The target was a DUF4259 domain-containing protein from Corynebacterium.

Target sequence: MSSWDEDIFADEANVDFLDELADLEDEEIVAAVDDACALAVSGEAQTEEEQRNALAAATIAAIWAGAPFSAGEVVEDYPFIRDLAGSGSENLNENALELIEGVEEDYDLEPFIEALS

Starting minibinder sequence: SGESRRLVAAFAEISRRMAEGPPDLEEARRQLELLQELKRSPAFPRELRPKLLLLILRVRRAMKAAEAAQQ

The predicted pose of the binder on its target:
Amino acid sequence: MSSWDEDIFADEANVDFLDELADLEDEEIVAAVDDACALAVSGEAQTEEEQRNALAAATIAAIWAGAPFSAGEVVEDYPFIRDLAGSGSENLNENALELIEGVEEDYDLEPFIEALS
Amino acid sequence: SGESRRLVAAFAEISRRMAEGPPDLEEARRQLELLQELKRSPAFPRELRPKLLLLILRVRRAMKAAEAAQQ
Repeated sequence: MSSWDEDIFADEANVDFLDELADLEDEEIVAAVDDACALAVSGEAQTEEEQRNALAAATIAAIWAGAPFSAGEVVEDYPFIRDLAGSGSENLNENALELIEGVEEDYDLEPFIEALS
Repeated sequence: SGESRRLVAAFAEISRRMAEGPPDLEEARRQLELLQELKRSPAFPRELRPKLLLLILRVRRAMKAAEAAQQ
């Protein structure tokens, strides 16, 4: 069974999202991840695809906060997921945690939750 | 500024048009090209950048749907 990060980063809804992030400079990537989480927490992620994008952003935030990283081959196209470790903020982590805690799928999410706490 | 107002107006026009219905492929390509220009523009307001990214992703989805419909 795949891990959460492998599955969320491979999700078809997230191909365009990750590509748009990869197009940005480092500071802009951090801001866009923060924005995607904040929009979802505020209820502005209206479609399932937009909610999946926010979950990818929340997972990136967790990895930046120290969560384990199982999706190495998938995210080698998106090095910012690994390379911007430590770039998040307390506010980003709070929003990301709320999103991860809302996941109804049956995954072991504790490593991500612990990193964001 | 006048430049910022023009960029916001372009963003708003695409947003309104997307709410009216799906674009055809040619329209989606023009919309995406303009939105990417807004993304690169320092004059585009910071407070609207979360919604700009959201709109870009919606147009990309619409473009893929229009491409599929041609097959």

All structures and effects on binding described here came from computation, and none was measured.

Trial 1. Bottom line on R60->H: far poorer predicted binding than for the starting design, the first parent. R60, on binder helix 3, had rested against target D16 and E20 and formed salt bridges with both. With histidine, the binder could not be placed reliably on the target. A shorter, mostly neutral side chain was probably a poor match for these acidic residues.

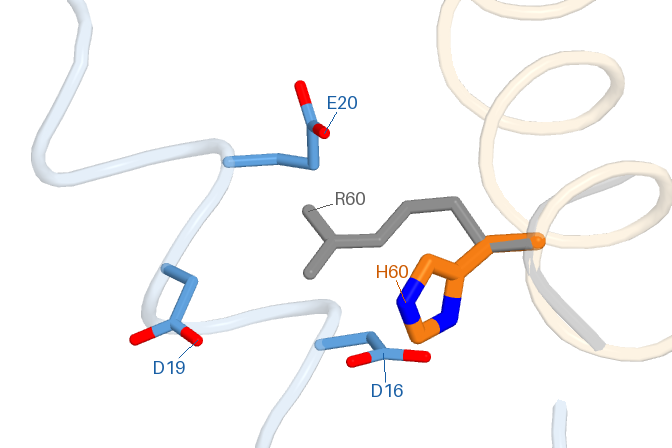
R60->H laid onto the parent's pose, with the old side chain in gray, the new one in orange and target D16, D19 and E20 in blue. The close-ups each come from a single predicted structure, whose polar contacts are dashed; the description keeps to bonds found in a majority of the models.

Trial 2. Once L57->F was introduced, the modelled interaction weakened sharply. The leucine on binder helix 3 had sat against target D16 and F17, whereas the phenylalanine met target A32, D35, A36 and L39 in a shifted pose. Binder Q36 and K39 also lost their hydrogen bonds to target E20. The shift suggested that the ring did not fit the space leucine had occupied.

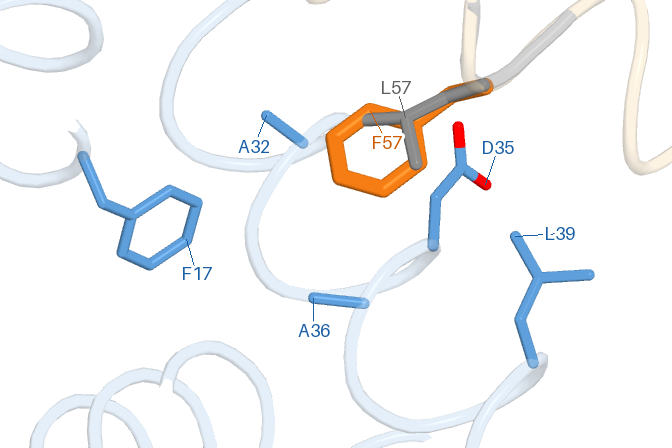
L57->F with the parent laid onto the new pose, showing target F17, A32, D35, A36 and L39.

Trial 3. With R58->H, predicted binding came out weaker than for the parent. From binder helix 3, R58 had hydrogen-bonded to Q46 in a target loop and formed a salt bridge with target E50. Histidine held no lasting contact, probably for lack of reach and charge. New salt bridges from binder R46 to target E28 and binder K51 to target D35 did not make up the difference.

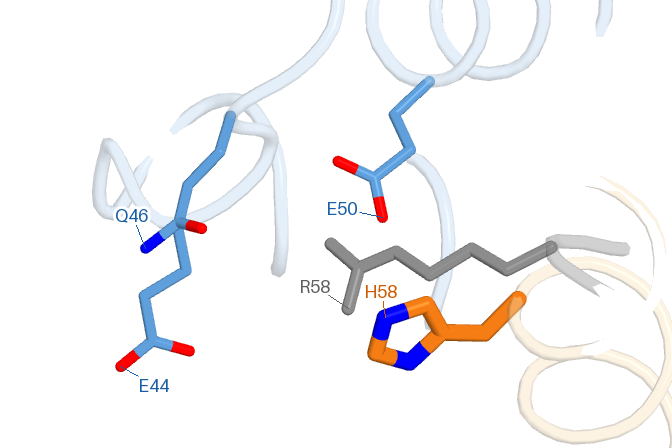
R58->H beside target E44, Q46 and E50.

Trial 4. With K39->R installed, the design was predicted to be a far inferior binder. K39, on binder helix 2, had paired with the charges of target E20 and D23, hydrogen-bonded to the E20 backbone and leaned on target L24. Arginine only grazed these residues, and binder L54 and I56 came away from target E50 and E20, respectively. Since the charge was retained, lysine's size and shape appeared to matter.

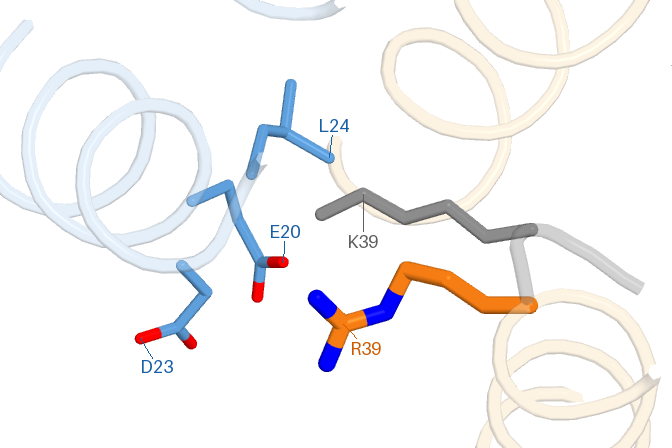
K39->R with target E20, D23 and L24.

Trial 5. In the P50->H variant, computed recognition of the target was poorer than in the parent. The proline on binder helix 3 had touched target D35. Histidine kept that contact, added a hydrogen bond to it and reached target A31 and A32. Meanwhile, binder Q36 and K39 lost their hydrogen bonds to target E20. The local gains did not explain the result, though the larger residue may have changed how the binder sat.

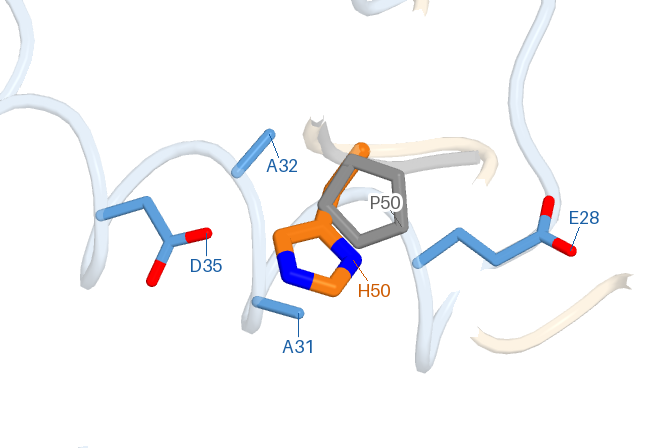
P50->H with the parent laid onto the new pose, showing target E28, A31, A32 and D35.

Trial 6. The bottom line on R58->Y was poorer predicted binding. Tyrosine merely brushed target E50, replacing neither arginine's salt bridge there nor its hydrogen bond to target Q46. Gains elsewhere, including a hydrogen bond from binder R61 to target N53, did not compensate. As with histidine, a ring seemed a poor substitute for a long, positively charged side chain.

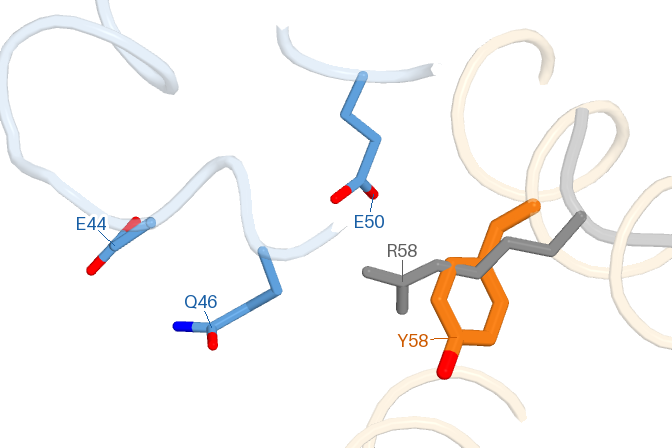
R58->Y alongside target E44, Q46 and E50.

Trial 7. Once L53->F was introduced, the predicted interaction became much weaker. The leucine on binder helix 3 had lain against target E20, while phenylalanine spread across target F17, E20, L21, L24 and A32. The hydrogen bonds from binder Q36 and K39 to target E20 were again absent. This largely hydrophobic patch looked chemically suitable for a ring, so the contacts gave no clear explanation; crowding was one possibility.

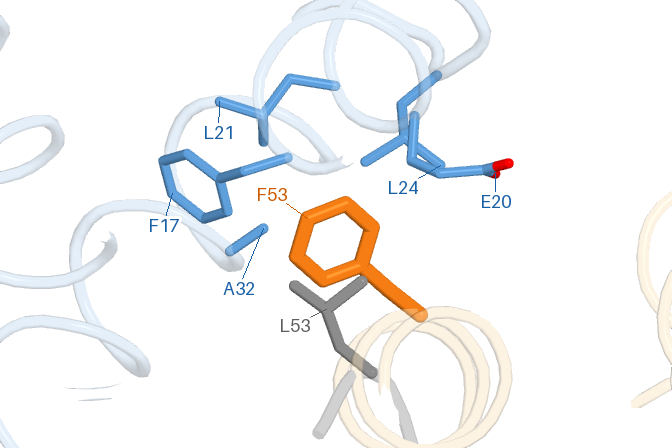
L53->F among target F17, E20, L21, L24 and A32.

Trial 8. With R60->K, computed binding came out stronger than for the parent, and the change was carried forward. Lysine kept the salt bridge to target E20 but gave up the one to D16. Elsewhere, binder R46 and K51 formed salt bridges with target E28 and D35, respectively, and binder P50 settled against E28. A slimmer cation may have let helix 3 sit better. Binder Q36 and K39 lost their hydrogen bonds to target E20 here too, so that loss alone was unlikely to explain the earlier setbacks.

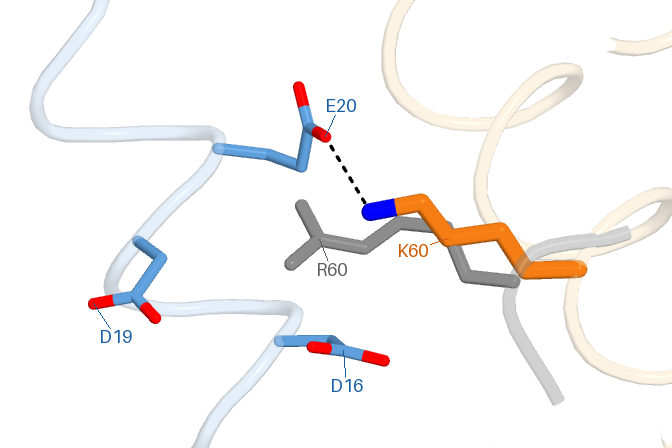
R60->K with target D16, D19 and E20.

Trial 9. With R46->Y installed, the design was expected to bind far less well than the new parent. R46, on binder helix 3, had formed salt bridges with target E27 and E28. Tyrosine simply rested against E28, and binder P50 lost its contact there, although binder R49 gained a salt bridge to the same residue. Removing a positive charge beside these glutamates may have contributed.

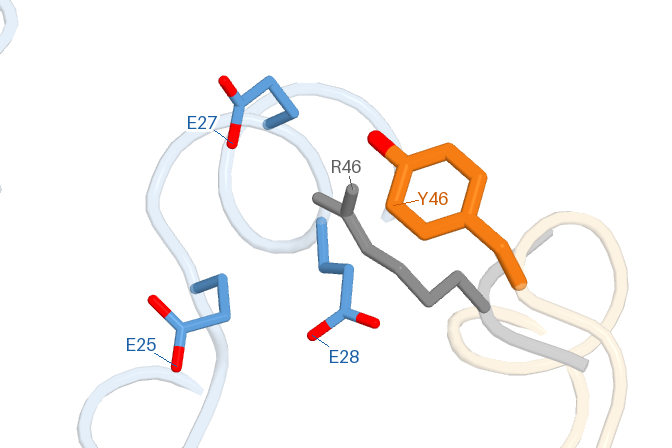
R46->Y near target E25, E27 and E28.

Trial 10. In the L53->K variant, predicted recognition of the target was far poorer than in the parent. Binder L53 had nestled among target F17, E20, L21 and L24 in this parent, but lysine yielded no dependable binding arrangement. Although the target was acidic overall, this patch was mostly nonpolar, and burying a charge there was probably costly.

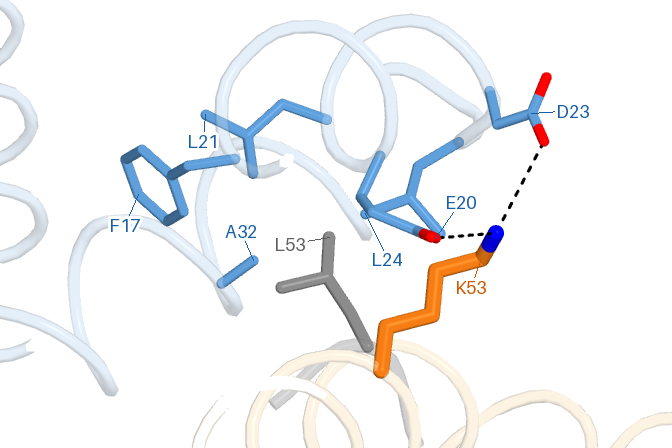
L53->K with target F17, E20, L21, D23, L24 and A32.

Trial 11. Bottom line on K39->H: much poorer computed binding. Binder K39 had formed salt bridges with target E20 and D23 and lain against D23, whereas histidine made no persistent contact. It was probably too short and too weakly charged to hold this acidic pair from helix 2.

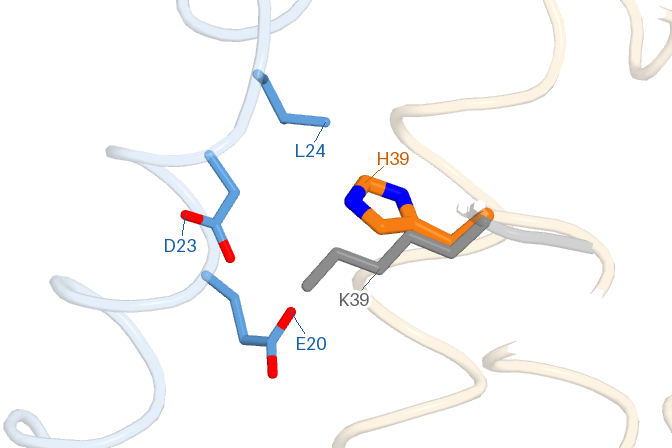
K39->H beside target E20, D23 and L24.

Trial 12. Once M63->V was introduced, the modelled interaction strengthened, and the variant, which also carried K60, became the parent. Neither methionine nor valine at this position on binder helix 3 stayed in contact with the target, so the contacts did not explain the gain. An indirect effect on the binder's own packing was possible.

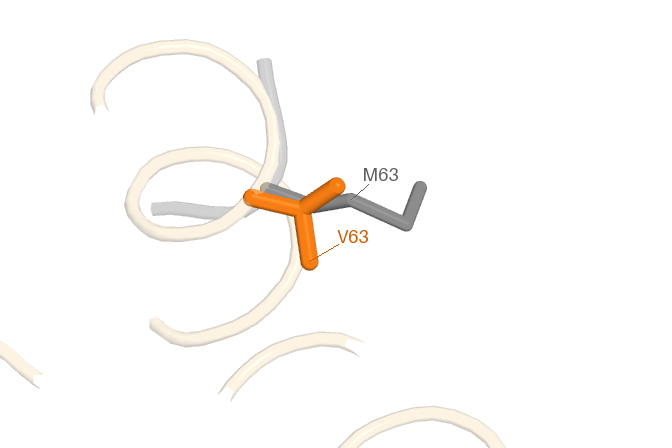
M63->V, with no target residue close enough to be drawn.

Trial 13. With K39->H, now tried on the V63 parent, predicted binding again came out far weaker. The salt bridges from binder K39 to target E20 and D23 disappeared, and histidine put nothing stable in their place. The preference for lysine had evidently survived the change at binder position 63.

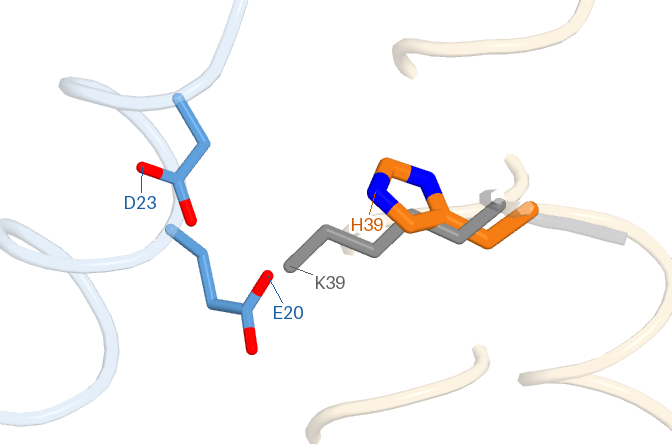
K39->H with target E20 and D23.

Trial 14. With R58->V installed, the design was modelled as a far inferior binder. In this parent, binder R58 had hydrogen-bonded to the backbone of target E44, lain along Q46 and paired with the charge of E50. Valine made only glancing contact with E50. Like histidine and tyrosine, it apparently could not span the loop and the nearby glutamate, and it offered no polar side-chain group at all.

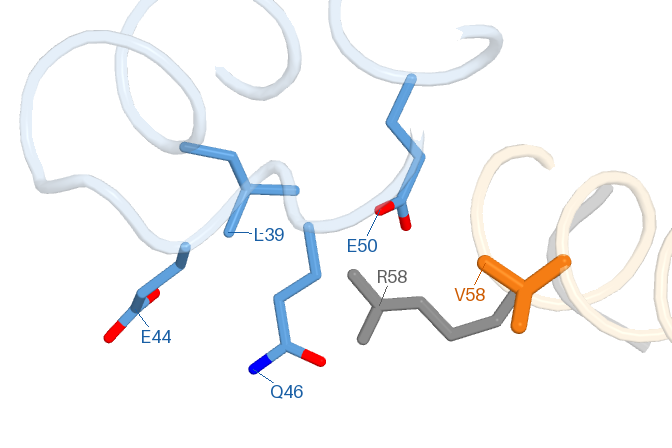
R58->V alongside target L39, E44, Q46 and E50.

Trial 15. In the R61->Y variant, predicted recognition of the target improved over the parent, and the change was kept alongside K60 and V63. The arginine on binder helix 3 had only leaned on target E49. Tyrosine fitted against target A13, E49, E50 and N53 and hydrogen-bonded to N53 and the A13 backbone. Binder R58 also gained a hydrogen bond to target Q46. A broad ring with a polar tip seemed to suit this site better than a charge that had formed no salt bridge.

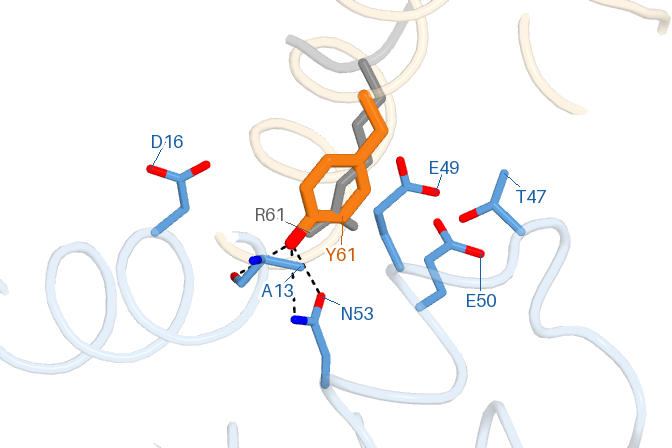
R61->Y among target A13, D16, T47, E49, E50 and N53.

Trial 16. The bottom line on M18->Q was essentially unaffected predicted binding, and the parent was retained. M18, on binder helix 1, had only skimmed target Q46, and glutamine held no regular contact. Binder R58 lost its hydrogen bond to target Q46 at no evident cost, suggesting that neither this bond nor the methionine contributed much.

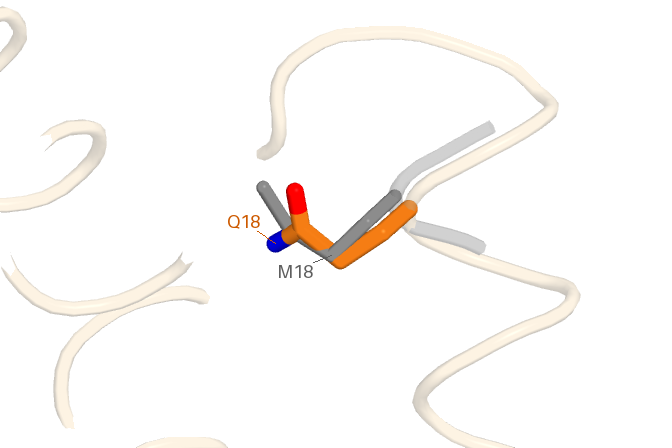
M18->Q, with no target residue near enough to be shown.

Trial 17. Once R46->H was introduced, the computed interaction persisted about unaltered, and the change was not kept. Binder R46 had scarcely reached target E28 in this parent, while histidine hydrogen-bonded to it. The contrast with R46->Y may have reflected the different parents as well as the different rings, since this time arginine had no salt bridges to lose.

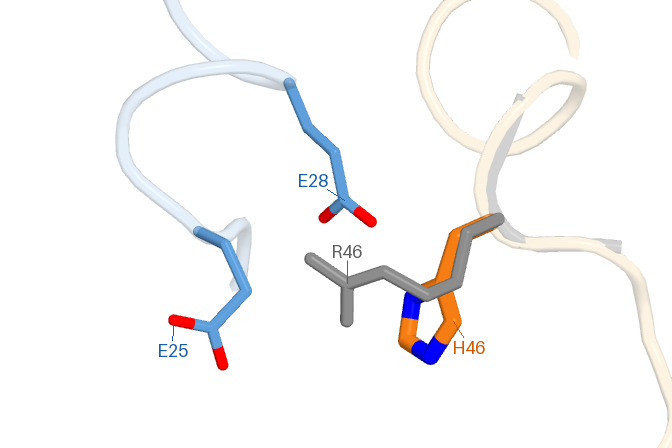
R46->H near target E25 and E28.

Trial 18. With L57->W, predicted binding came out far weaker than for the parent. Binder L57 had been tucked against target D16, F17 and E20, and the tryptophan variant found no convincing placement. Together with L57->F, this suggested that the site had room for leucine but not for a bulky aromatic side chain.

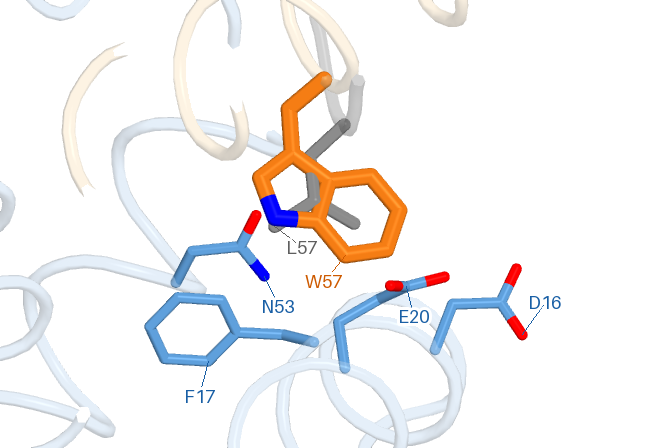
L57->W with target D16, F17, E20 and N53.

The best design overall was the variant from trial 15, carrying R60->K + M63->V + R61->Y. It was predicted to bind far better than the starting design, and its interface was modelled with confidence.

Final sequence: SGESRRLVAAFAEISRRMAEGPPDLEEARRQLELLQELKRSPAFPRELRPKLLLLILRVKYAVKAAEAAQQ

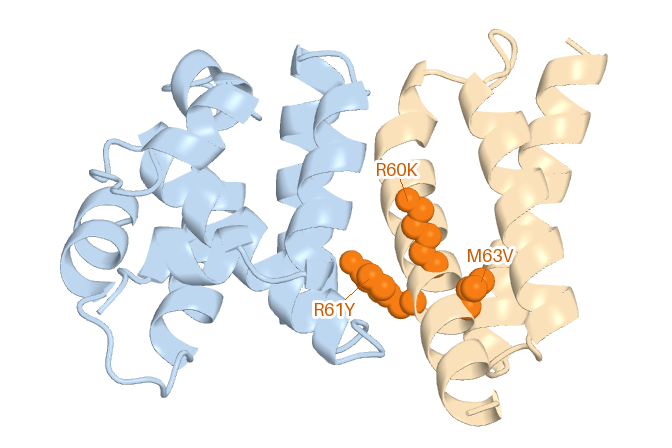
The whole final complex, with the target in pale blue, the binder in pale orange and the side chains changed by R60->K + M63->V + R61->Y as orange spheres.

Against this target, the predictions favored a binder whose helix 3 presented a compact nonpolar center. Binder L53 and L57 covered the surface around target F17 and E20, binder L54 met target D35 and A36, and binder P50 lay against target E28, A31 and A32. Around that center they favored positive side chains of suitable reach, pairing binder K39 with target E20 and D23, binder R58 with target E50, and binder K60 with target E20. Binder K51 and K64 added salt bridges to target D35 and D16, though neither was varied. Tyrosine was preferred to arginine at binder position 61, where it could both pack and hydrogen-bond between target A13 and N53, and valine was preferred to methionine at 63 for reasons the contacts did not show.

The binder changes that the predictions disfavored were aromatic rings at 53 or 57, lysine at 53, histidine at 50, and the replacement of salt-bridging residues by neutral or mostly neutral ones. Extra contact alone did not ensure better predicted binding, and neither did keeping a charge: lysine was favored over arginine at both 39 and 60, while arginine outperformed every replacement tried at 58.